Engineer: What surface of the target does the binder cover?

Analyst: A patch of aromatic and aliphatic side chains, bordered by charged ones, on the resolvase/invertase-type recombinase catalytic domain-containing protein from Carbonactinospora thermoautotrophica. The 66-residue minibinder meets it mainly with two helices. All structures and binding effects here are computed, and none has been tested experimentally.

Engineer: The target sequence is MIPAIALAGRPTVGRGLDDTLVLPTHPLAVVGYLRSLHWSEQQWQTWERRLRGAAFELGLNLTEIIASRDVSSLTDGCPRINQILDIIRLGQAHGVLTLADYSFAWDREIVRRTVARIRQAGGFVEYVYGRAPLLL

The starting binder is MTKEERDKEIVKKAMDKQRAEFKALLESDSKKNEYDEIFAEDILSAVQKAYKLKDLKEAREFLLNN

Modelled complex:
């Protein structure tokens, strides 16, 4: 996984948390995710700017923002989540940046499954307002 | 079934499954950041729209009392 970079003590002349040899020289790519059933256009712009600012502060390359705007976002088969998974599986992004874990869904089981699917696809998940499990 | 009726059923199912957690969010001072307030408004607005309630206060009372 990309977040576990620099852990190894060899391969190229690299060492565990050594920052000279195994770290990528470019920012990791992320897809942004926003979800709301009620936001005005101004609120969408505000939260998009917040997400872009957070990506900048974290040193991440935010390649695009995917938005869920309707009730399909409350279901297990959300098309926008499937789109994100495809982006990660194709290697076009290394992870997902979103505001909080409940940005994925209201249902905690759907949130857990969504995060697990992202990680199984090889991606990391980063939160603006939560713990950041994977950015290493 | 109309799209409106389908949307209401999706909201109802999601709300019913998470009702205790939503009640805790709405009743507590446990909101820890600005997005928690936005999330609470998202829930209330969806309930308001789905059940055609007058305002967010009514949606809050509906969720807390049902």

The first mutant changes the binder's asparagine 33 to glutamine and isoleucine 38 to threonine. What do the originals touch, and what happens?

Analyst: Asn33, in a loop, rests on the target's Tyr129, and Ile38, in helix 2, on its Trp39 and Trp47. The modelled interface deteriorates sharply, leaving no reliable binding position. Threonine may cover the tryptophans too poorly, though either replacement could be responsible.

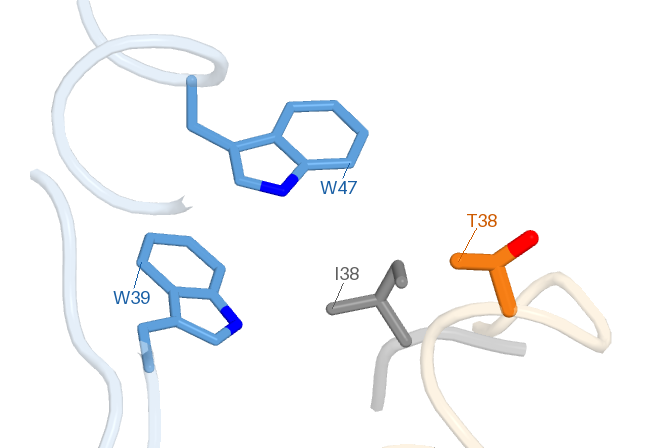
Isoleucine 38 to threonine, overlaid on the earlier pose near Trp39 and Trp47, with the old side chain gray, the new orange and target residues blue. Only one of the repeated predictions is pictured each time, with dashes for its possible hydrogen bonds; the text goes by what most predictions agree on, which may be fewer bonds.

Engineer: What about glutamate 21 to valine with phenylalanine 39 to proline?

Analyst: Glu21, in helix 1, forms a salt bridge with the target's Arg108, while Phe39 lies against its Tyr102 and Trp106. Predicted affinity decreases greatly, and the binder's placement becomes uncertain. Valine cannot pair with a charge, and proline probably disturbs helix 2 besides removing an aromatic ring.

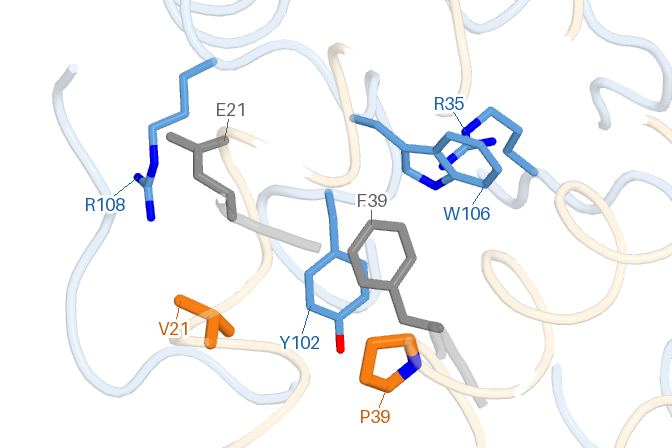
Phenylalanine 39 to proline and glutamate 21 to valine, with target Tyr102, Trp106 and Arg108.

Engineer: And glutamate 34 to phenylalanine with isoleucine 38 to asparagine?

Analyst: Glu34 pairs with the target's Arg50, hydrogen-bonds to Tyr129 and touches Trp47, which Ile38 also covers. The modelled interface deteriorates. Phe34 keeps the packing without either polar link, and Asn38 leaves Trp47 to hydrogen-bond with the target's Trp39 and Tyr102. Those bonds apparently fail to repay the losses.

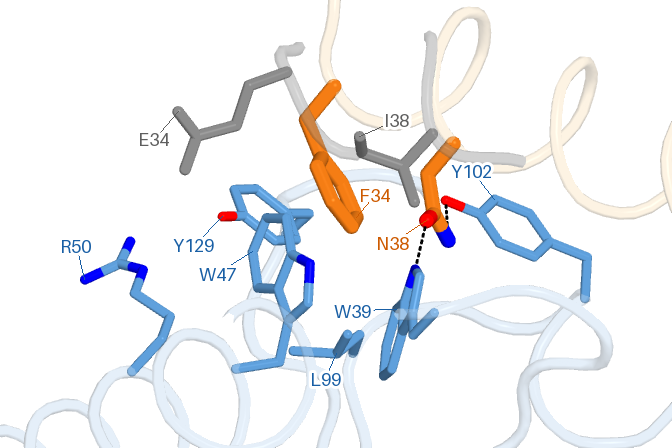
Glutamate 34 to phenylalanine and isoleucine 38 to asparagine, with target Trp39, Trp47, Arg50, Tyr102 and Tyr129.

Engineer: Suppose we change valine 11 to tyrosine and tyrosine 35 to leucine.

Analyst: Val11 touches the target's Trp106, and Tyr35 nestles among its Trp39, Trp47, Leu99, Ala100, Tyr102 and Tyr129. There is a large decrease in predicted affinity, with no dependable pose. Leucine may underfill that aromatic pocket, or tyrosine may crowd position 11.

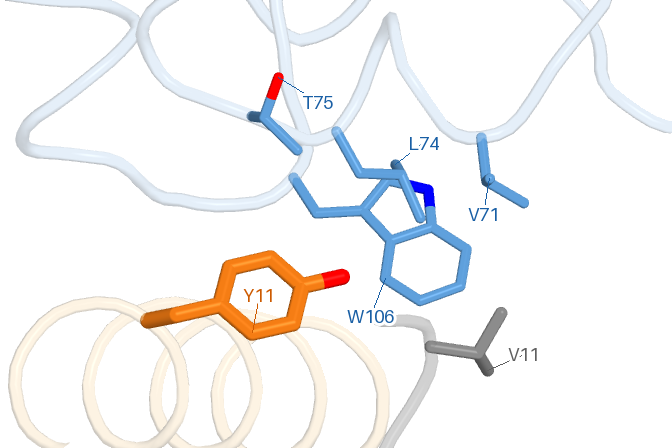
Valine 11 to tyrosine, overlaid on the earlier pose near target Val71, Leu74 and Trp106.

Engineer: How about valine 11 to phenylalanine with glutamine 18 to lysine?

Analyst: Both originals contact the target's Trp106, and Gln18 also meets Asp107. Predicted affinity decreases. Yet Phe11 adds the target's Leu37, Lys18 keeps the same partners, and the binder's Met15 reaches Trp106, so the contacts don't explain the result.

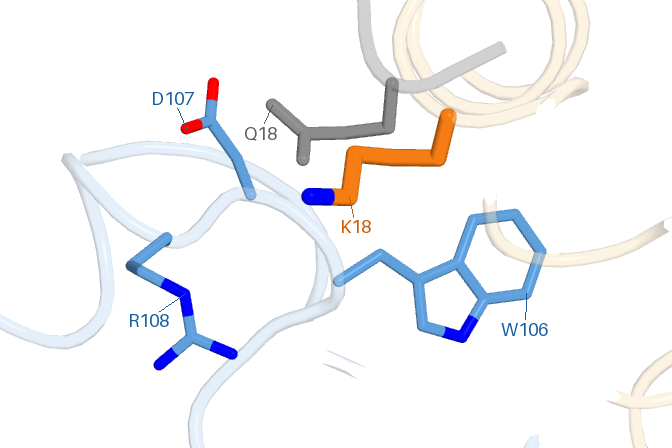
Glutamine 18 to lysine, with target Trp106, Asp107 and Arg108.

Engineer: What comes of lysine 17 to tyrosine and alanine 46 to leucine?

Analyst: Lys17 forms a salt bridge with the target's Asp107, and Ala46 sits against its Leu37 and Trp106. The modelled interface deteriorates. Tyr17 finds no lasting partner, Leu46 adds the target's His38, and the binder's Val11 loses Trp106. The missing charge pair is a plausible cost.

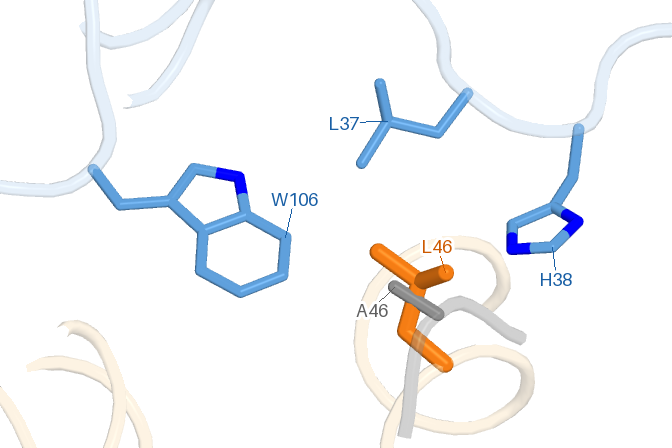
Alanine 46 to leucine, with target Leu37, His38 and Trp106.

Engineer: Take glutamate 21 to lysine with aspartate 42 to asparagine.

Analyst: Glu21 pairs with the target's Arg108. Asp42 pairs with its Arg35 and hydrogen-bonds to Ser36, His38 and the Leu37 backbone. Predicted affinity decreases steeply, and no convincing pose emerges. Both arginines lose an acidic partner, and Lys21 may also repel Arg108.

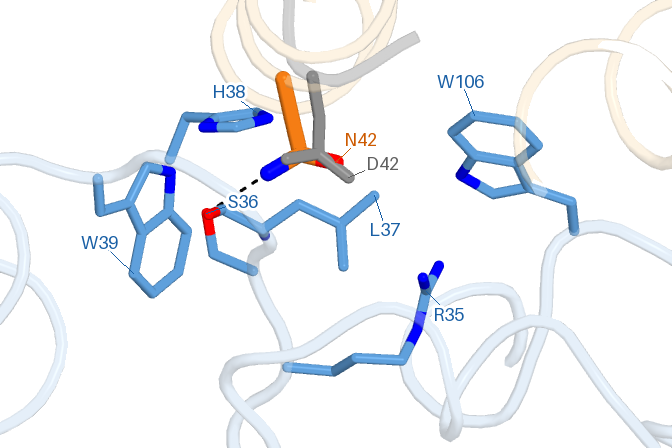
Aspartate 42 to asparagine, with target Arg35, Ser36, Leu37 and His38.

Engineer: And alanine 14 to phenylalanine with lysine 17 to tyrosine?

Analyst: Ala14 touches the target's Leu74 and Trp106, near the link from Lys17 to Asp107. Here the modelled interface deteriorates. Phe14 retains only Trp106, Tyr17 has no stable contact, and the binder's Val11 and Gln18 both lose Trp106. Beyond the lost salt bridge, the rigid ring at 14 may displace its neighbours.

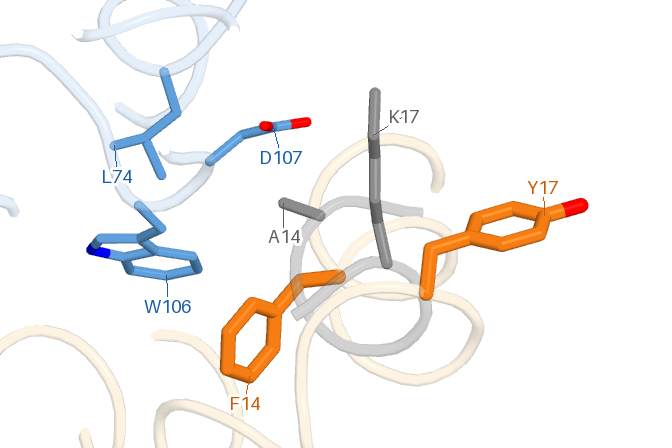
Alanine 14 to phenylalanine and lysine 17 to tyrosine, with target Leu74, Trp106 and Asp107.

Engineer: What does alanine 14 to threonine do alongside aspartate 42 to isoleucine?

Analyst: Ala14 faces the target's Leu74 and Trp106, while Asp42 holds the polar network around its Arg35. The modelled interface deteriorates severely, and the binder cannot be placed with confidence. Isoleucine cannot supply that network, and threonine may be too polar for its surroundings.

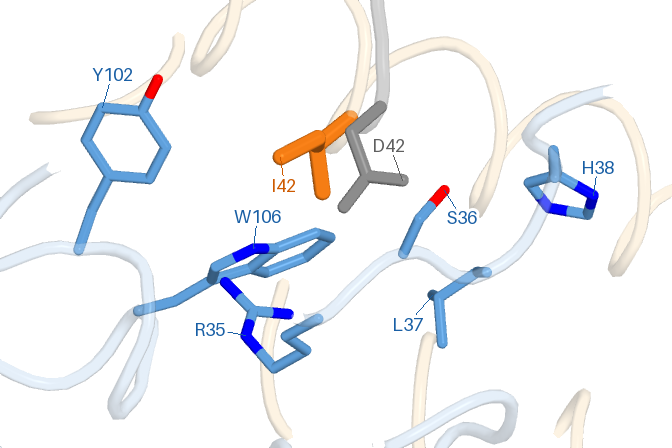
Aspartate 42 to isoleucine, with target Arg35, Ser36, Leu37 and His38.

Engineer: What about aspartate 42 to glutamate with serine 45 to isoleucine?

Analyst: Asp42 engages the target's Arg35 through His38, and Ser45 touches that histidine. Predicted affinity increases, making this mutant the current lead. Ile45 stays on His38, perhaps covering it better. Glu42 keeps the charge but only grazes its old partners in this model, so the contacts leave the gain largely unexplained.

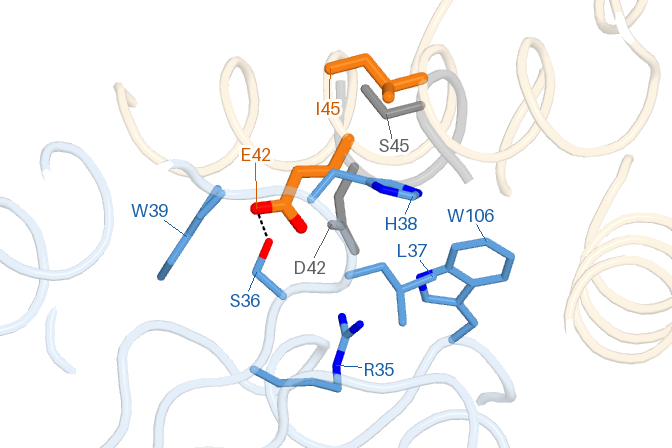
Aspartate 42 to glutamate and serine 45 to isoleucine, with target Arg35, Ser36, Leu37 and His38.

Engineer: On that background, how do valine 11 to isoleucine and isoleucine 38 to glutamate fare?

Analyst: Val11 starts out against the target's Trp106, and Ile38 against its Trp39 and Trp47. The modelled interface improves, and both replacements join the current lead. Ile11 shifts to the target's Val71. Glu38 stays on Trp47 and hydrogen-bonds to the target's Trp39 and Gln43, suggesting that a long side chain with a polar tip suits this spot. The binder's Glu42 now engages the Leu37 backbone and Trp106, although its Asp36 loses a backbone bond to Tyr102.

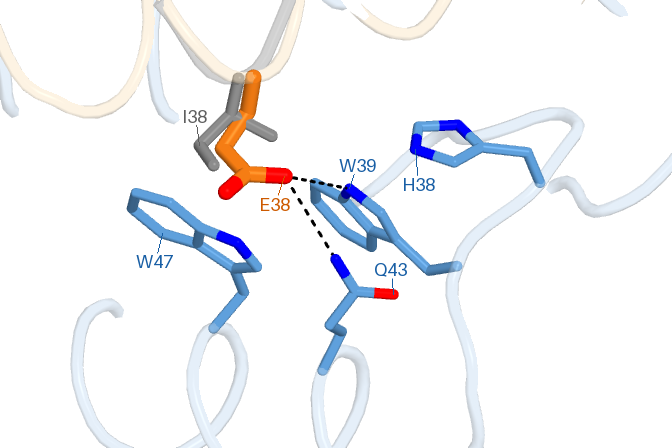
Isoleucine 38 to glutamate, with target Trp39, Gln43 and Trp47.

Engineer: Now consider isoleucine 11 to alanine and alanine 14 to serine.

Analyst: In the current lead, Ile11 contacts the target's Val71 and Ala14 its Trp106. Predicted affinity decreases drastically, without a trustworthy pose. Together the replacements probably leave helix 1 too little hydrophobic surface.

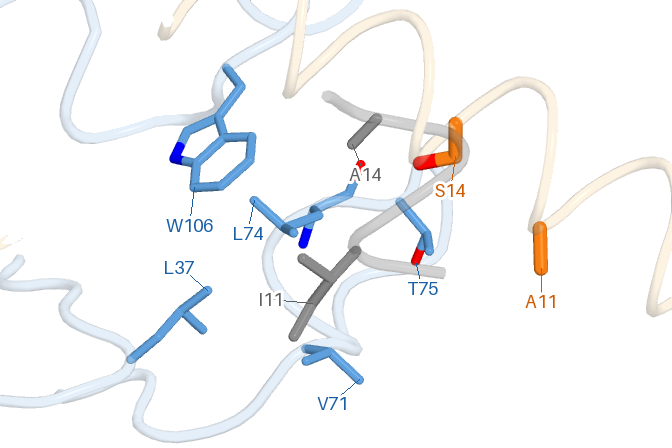
Isoleucine 11 to alanine and alanine 14 to serine, overlaid on the earlier pose near target Val71, Leu74 and Trp106.

Engineer: And glutamate 38 to arginine with glutamate 42 to lysine?

Analyst: Glu38 hydrogen-bonds to the target's Trp39 and Gln43. Glu42 in this lead pairs with the target's Arg35 and hydrogen-bonds to Trp106 and the Leu37 backbone. The modelled interface deteriorates badly, and the binding position is unresolved. Both replacements remove hydrogen-bond acceptors, and Lys42 probably repels Arg35.

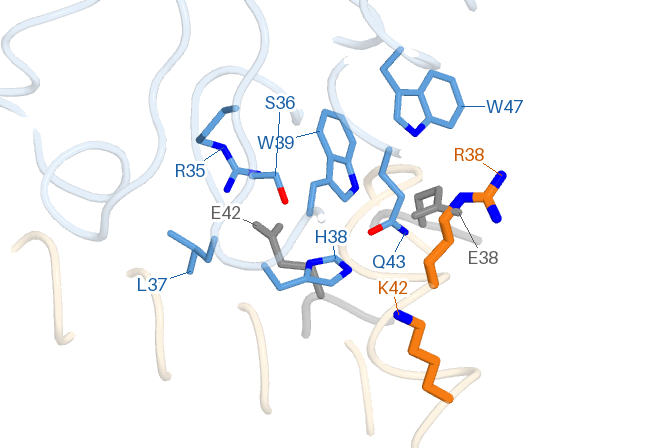
Glutamate 42 to lysine and glutamate 38 to arginine, overlaid on the earlier pose near target Arg35, Trp39 and Gln43.

Engineer: What happens with phenylalanine 39 to leucine and glutamate 42 to aspartate?

Analyst: Phe39 spans the target's Tyr102 and Trp106, and Glu42 reaches both Arg35 and Trp106. The decrease in predicted affinity is large. Leu39 keeps only Tyr102, while Asp42 bonds to the target's Ser36 and Leu37 backbone but misses Arg35. Both leave Trp106, a likely cost even though the binder's Ile11 reaches it. Aspartate pairs with Arg35 in the starting design, so its fit seems to depend on context.

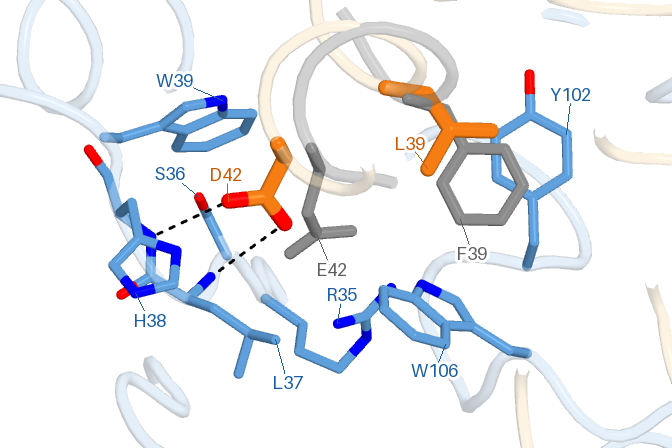
Glutamate 42 to aspartate and phenylalanine 39 to leucine, with target Arg35, Ser36, Tyr102 and Trp106.

Engineer: How about aspartate 36 to leucine with glutamate 38 to methionine?

Analyst: Asp36 hydrogen-bonds to the target's Tyr102 and pairs with its Arg131, while Glu38 bonds to its Trp39 and Gln43. The modelled interface deteriorates. Leu36 makes no persistent contact, and Met38 lies on Trp39 and Trp47 without hydrogen bonds. The binder's Tyr35 loses both tryptophans and a bond to Ser103. These losses seem to outweigh new contacts from helix 1.

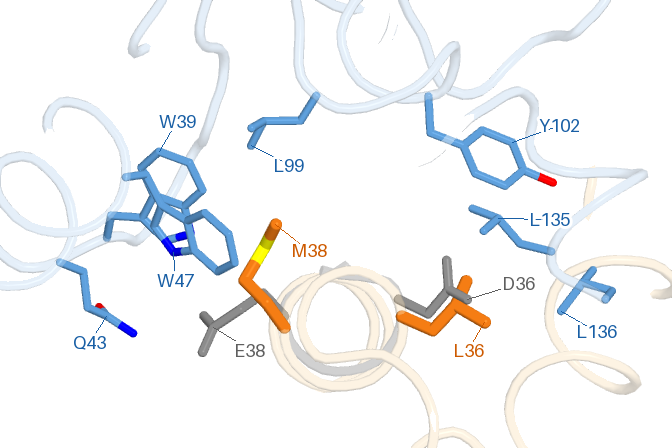
Glutamate 38 to methionine and aspartate 36 to leucine, with target Trp39, Gln43, Trp47 and Tyr102.

Engineer: What of alanine 14 to leucine and glutamine 18 to asparagine?

Analyst: Both originals touch the target's Trp106, and Gln18 also meets Asp107. The modelled interface improves, so this becomes the current lead. Leu14 spans the target's Leu74 and Trp106, perhaps fitting where a rigid ring cannot, while Asn18 only brushes the surface. The binder's Lys3 pairs with Asp70, Ile11 gains Trp106, and Asp36 recovers its backbone bond to Tyr102, though Glu38 releases Gln43. Better seating of helix 1 is plausible, but neither replacement can take sole credit.

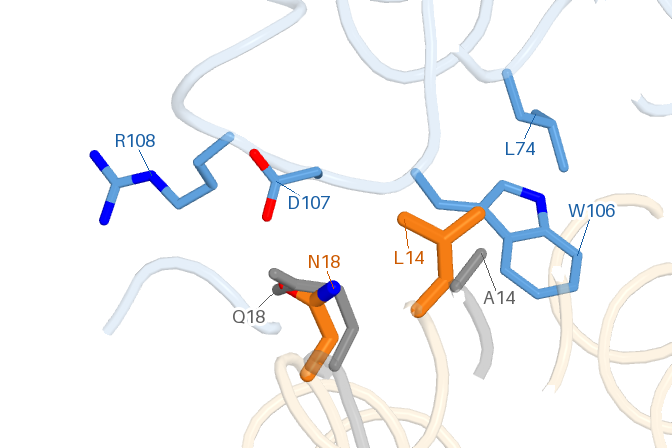
Glutamine 18 to asparagine and alanine 14 to leucine, with target Leu74, Trp106 and Asp107.

Engineer: Suppose we change phenylalanine 39 to tyrosine and glutamate 42 to phenylalanine.

Analyst: Phe39 rests on the target's Tyr102 and Trp106, and Glu42 bonds to its Arg35, Trp106 and Leu37 backbone. Predicted affinity decreases dramatically. Tyr39 keeps both partners and Phe42 packs widely, but the polar bonds at 42 vanish, as does the link from the binder's Lys3 to Asp70. Packing seems a poor substitute for the acid.

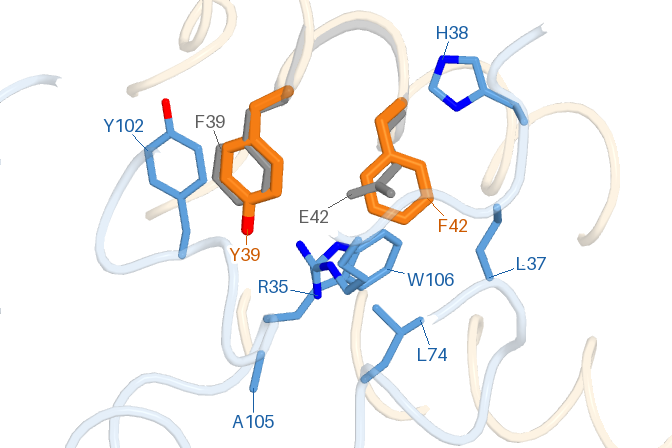
Glutamate 42 to phenylalanine and phenylalanine 39 to tyrosine, with target Arg35, Leu37, Tyr102 and Trp106.

Engineer: And serine 28 to methionine with alanine 46 to leucine?

Analyst: Ser28, in a loop, has no regular target contact, and Ala46 touches the target's Trp106. Predicted affinity decreases. Met28 stays unengaged and Leu46 adds the target's Leu37, but the binder's Glu42 loses packing against Trp106, and Glu21 against Arg108. Leucine at 46 may be too bulky, since both mutants carrying it cost a neighbour its Trp106 contact.

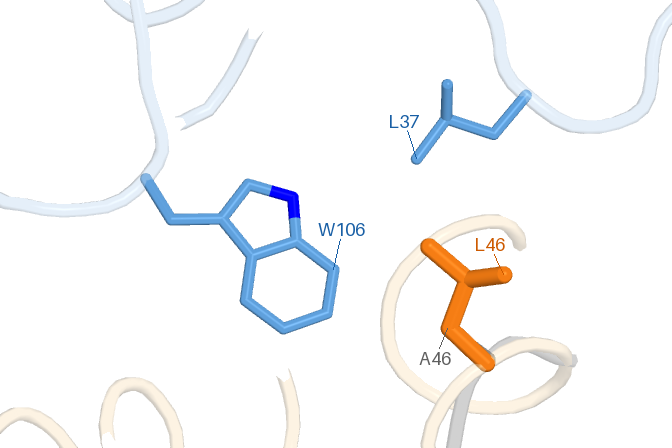
Alanine 46 to leucine, with target Leu37 and Trp106.

Engineer: What about aspartate 7 to lysine with glutamate 38 to glutamine?

Analyst: Asp7 touches the target's Val71 and sits near the similarly charged Asp70. Glu38 bonds to the target's Trp39 and lies on Trp47. The modelled interface deteriorates. Lys7 keeps Val71 without pairing with Asp70, and Gln38 adds a bond to the target's Gln43. Meanwhile, the binder's Lys3 loses Asp70 and Glu34 loses packing on Tyr129, which may outweigh the local gains.

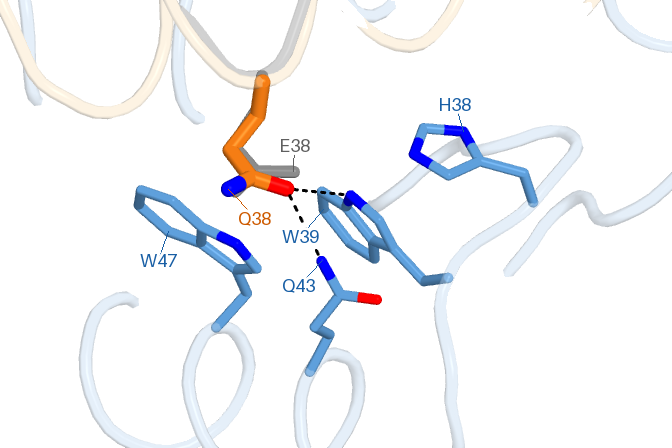
Glutamate 38 to glutamine, with target Trp39, Gln43 and Trp47.

Engineer: Which design comes out best overall?

Analyst: The current lead, carrying Ile11, Leu14, Asn18, Glu38, Glu42 and Ile45. Its modelled interface is confident and greatly improved over the start.

Its sequence is MTKEERDKEIIKKLMDKNRAEFKALLESDSKKNEYDEEFAEEILIAVQKAYKLKDLKEAREFLLNN

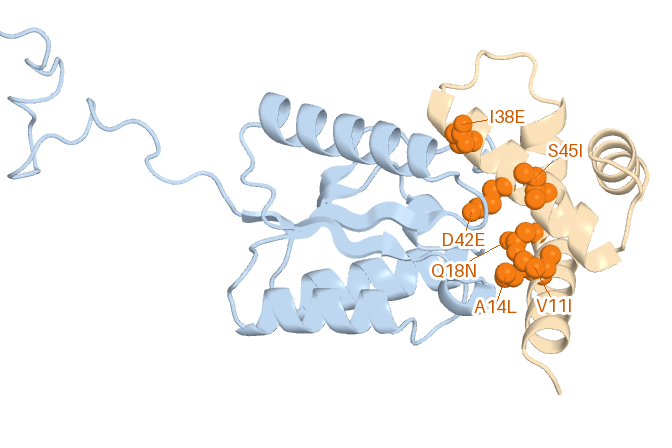
The final complex, with the target pale blue, the binder pale orange and the side chains that differ from the start as orange spheres.

Engineer: So what does this target want from a binder?

Analyst: The replacements come in pairs, so individual preferences are inferences. On helix 1, the predictions favor aliphatic side chains, Ile11 and Leu14, against the target's Val71, Leu74 and Trp106. They also favor keeping Lys17 opposite Asp107 and Glu21 near Arg108.

On helix 2, they favor the binder's aromatic Tyr35 and Phe39 around the target's Tyr102, surrounded by acids: Glu34 for Arg50 and Tyr129, Asp36 for Tyr102, Glu38 for the target's Trp39, and Glu42 for its Arg35 and Leu37 backbone. Ile45 covers the target's His38, while position 46 seems best left small.

The predictions argue against aromatic rings at 11 or 14, small polar residues at 14, proline in helix 2, and neutralizing or reversing those acids, especially at 42. Extra packing rarely appears to compensate for a lost salt bridge or hydrogen bond.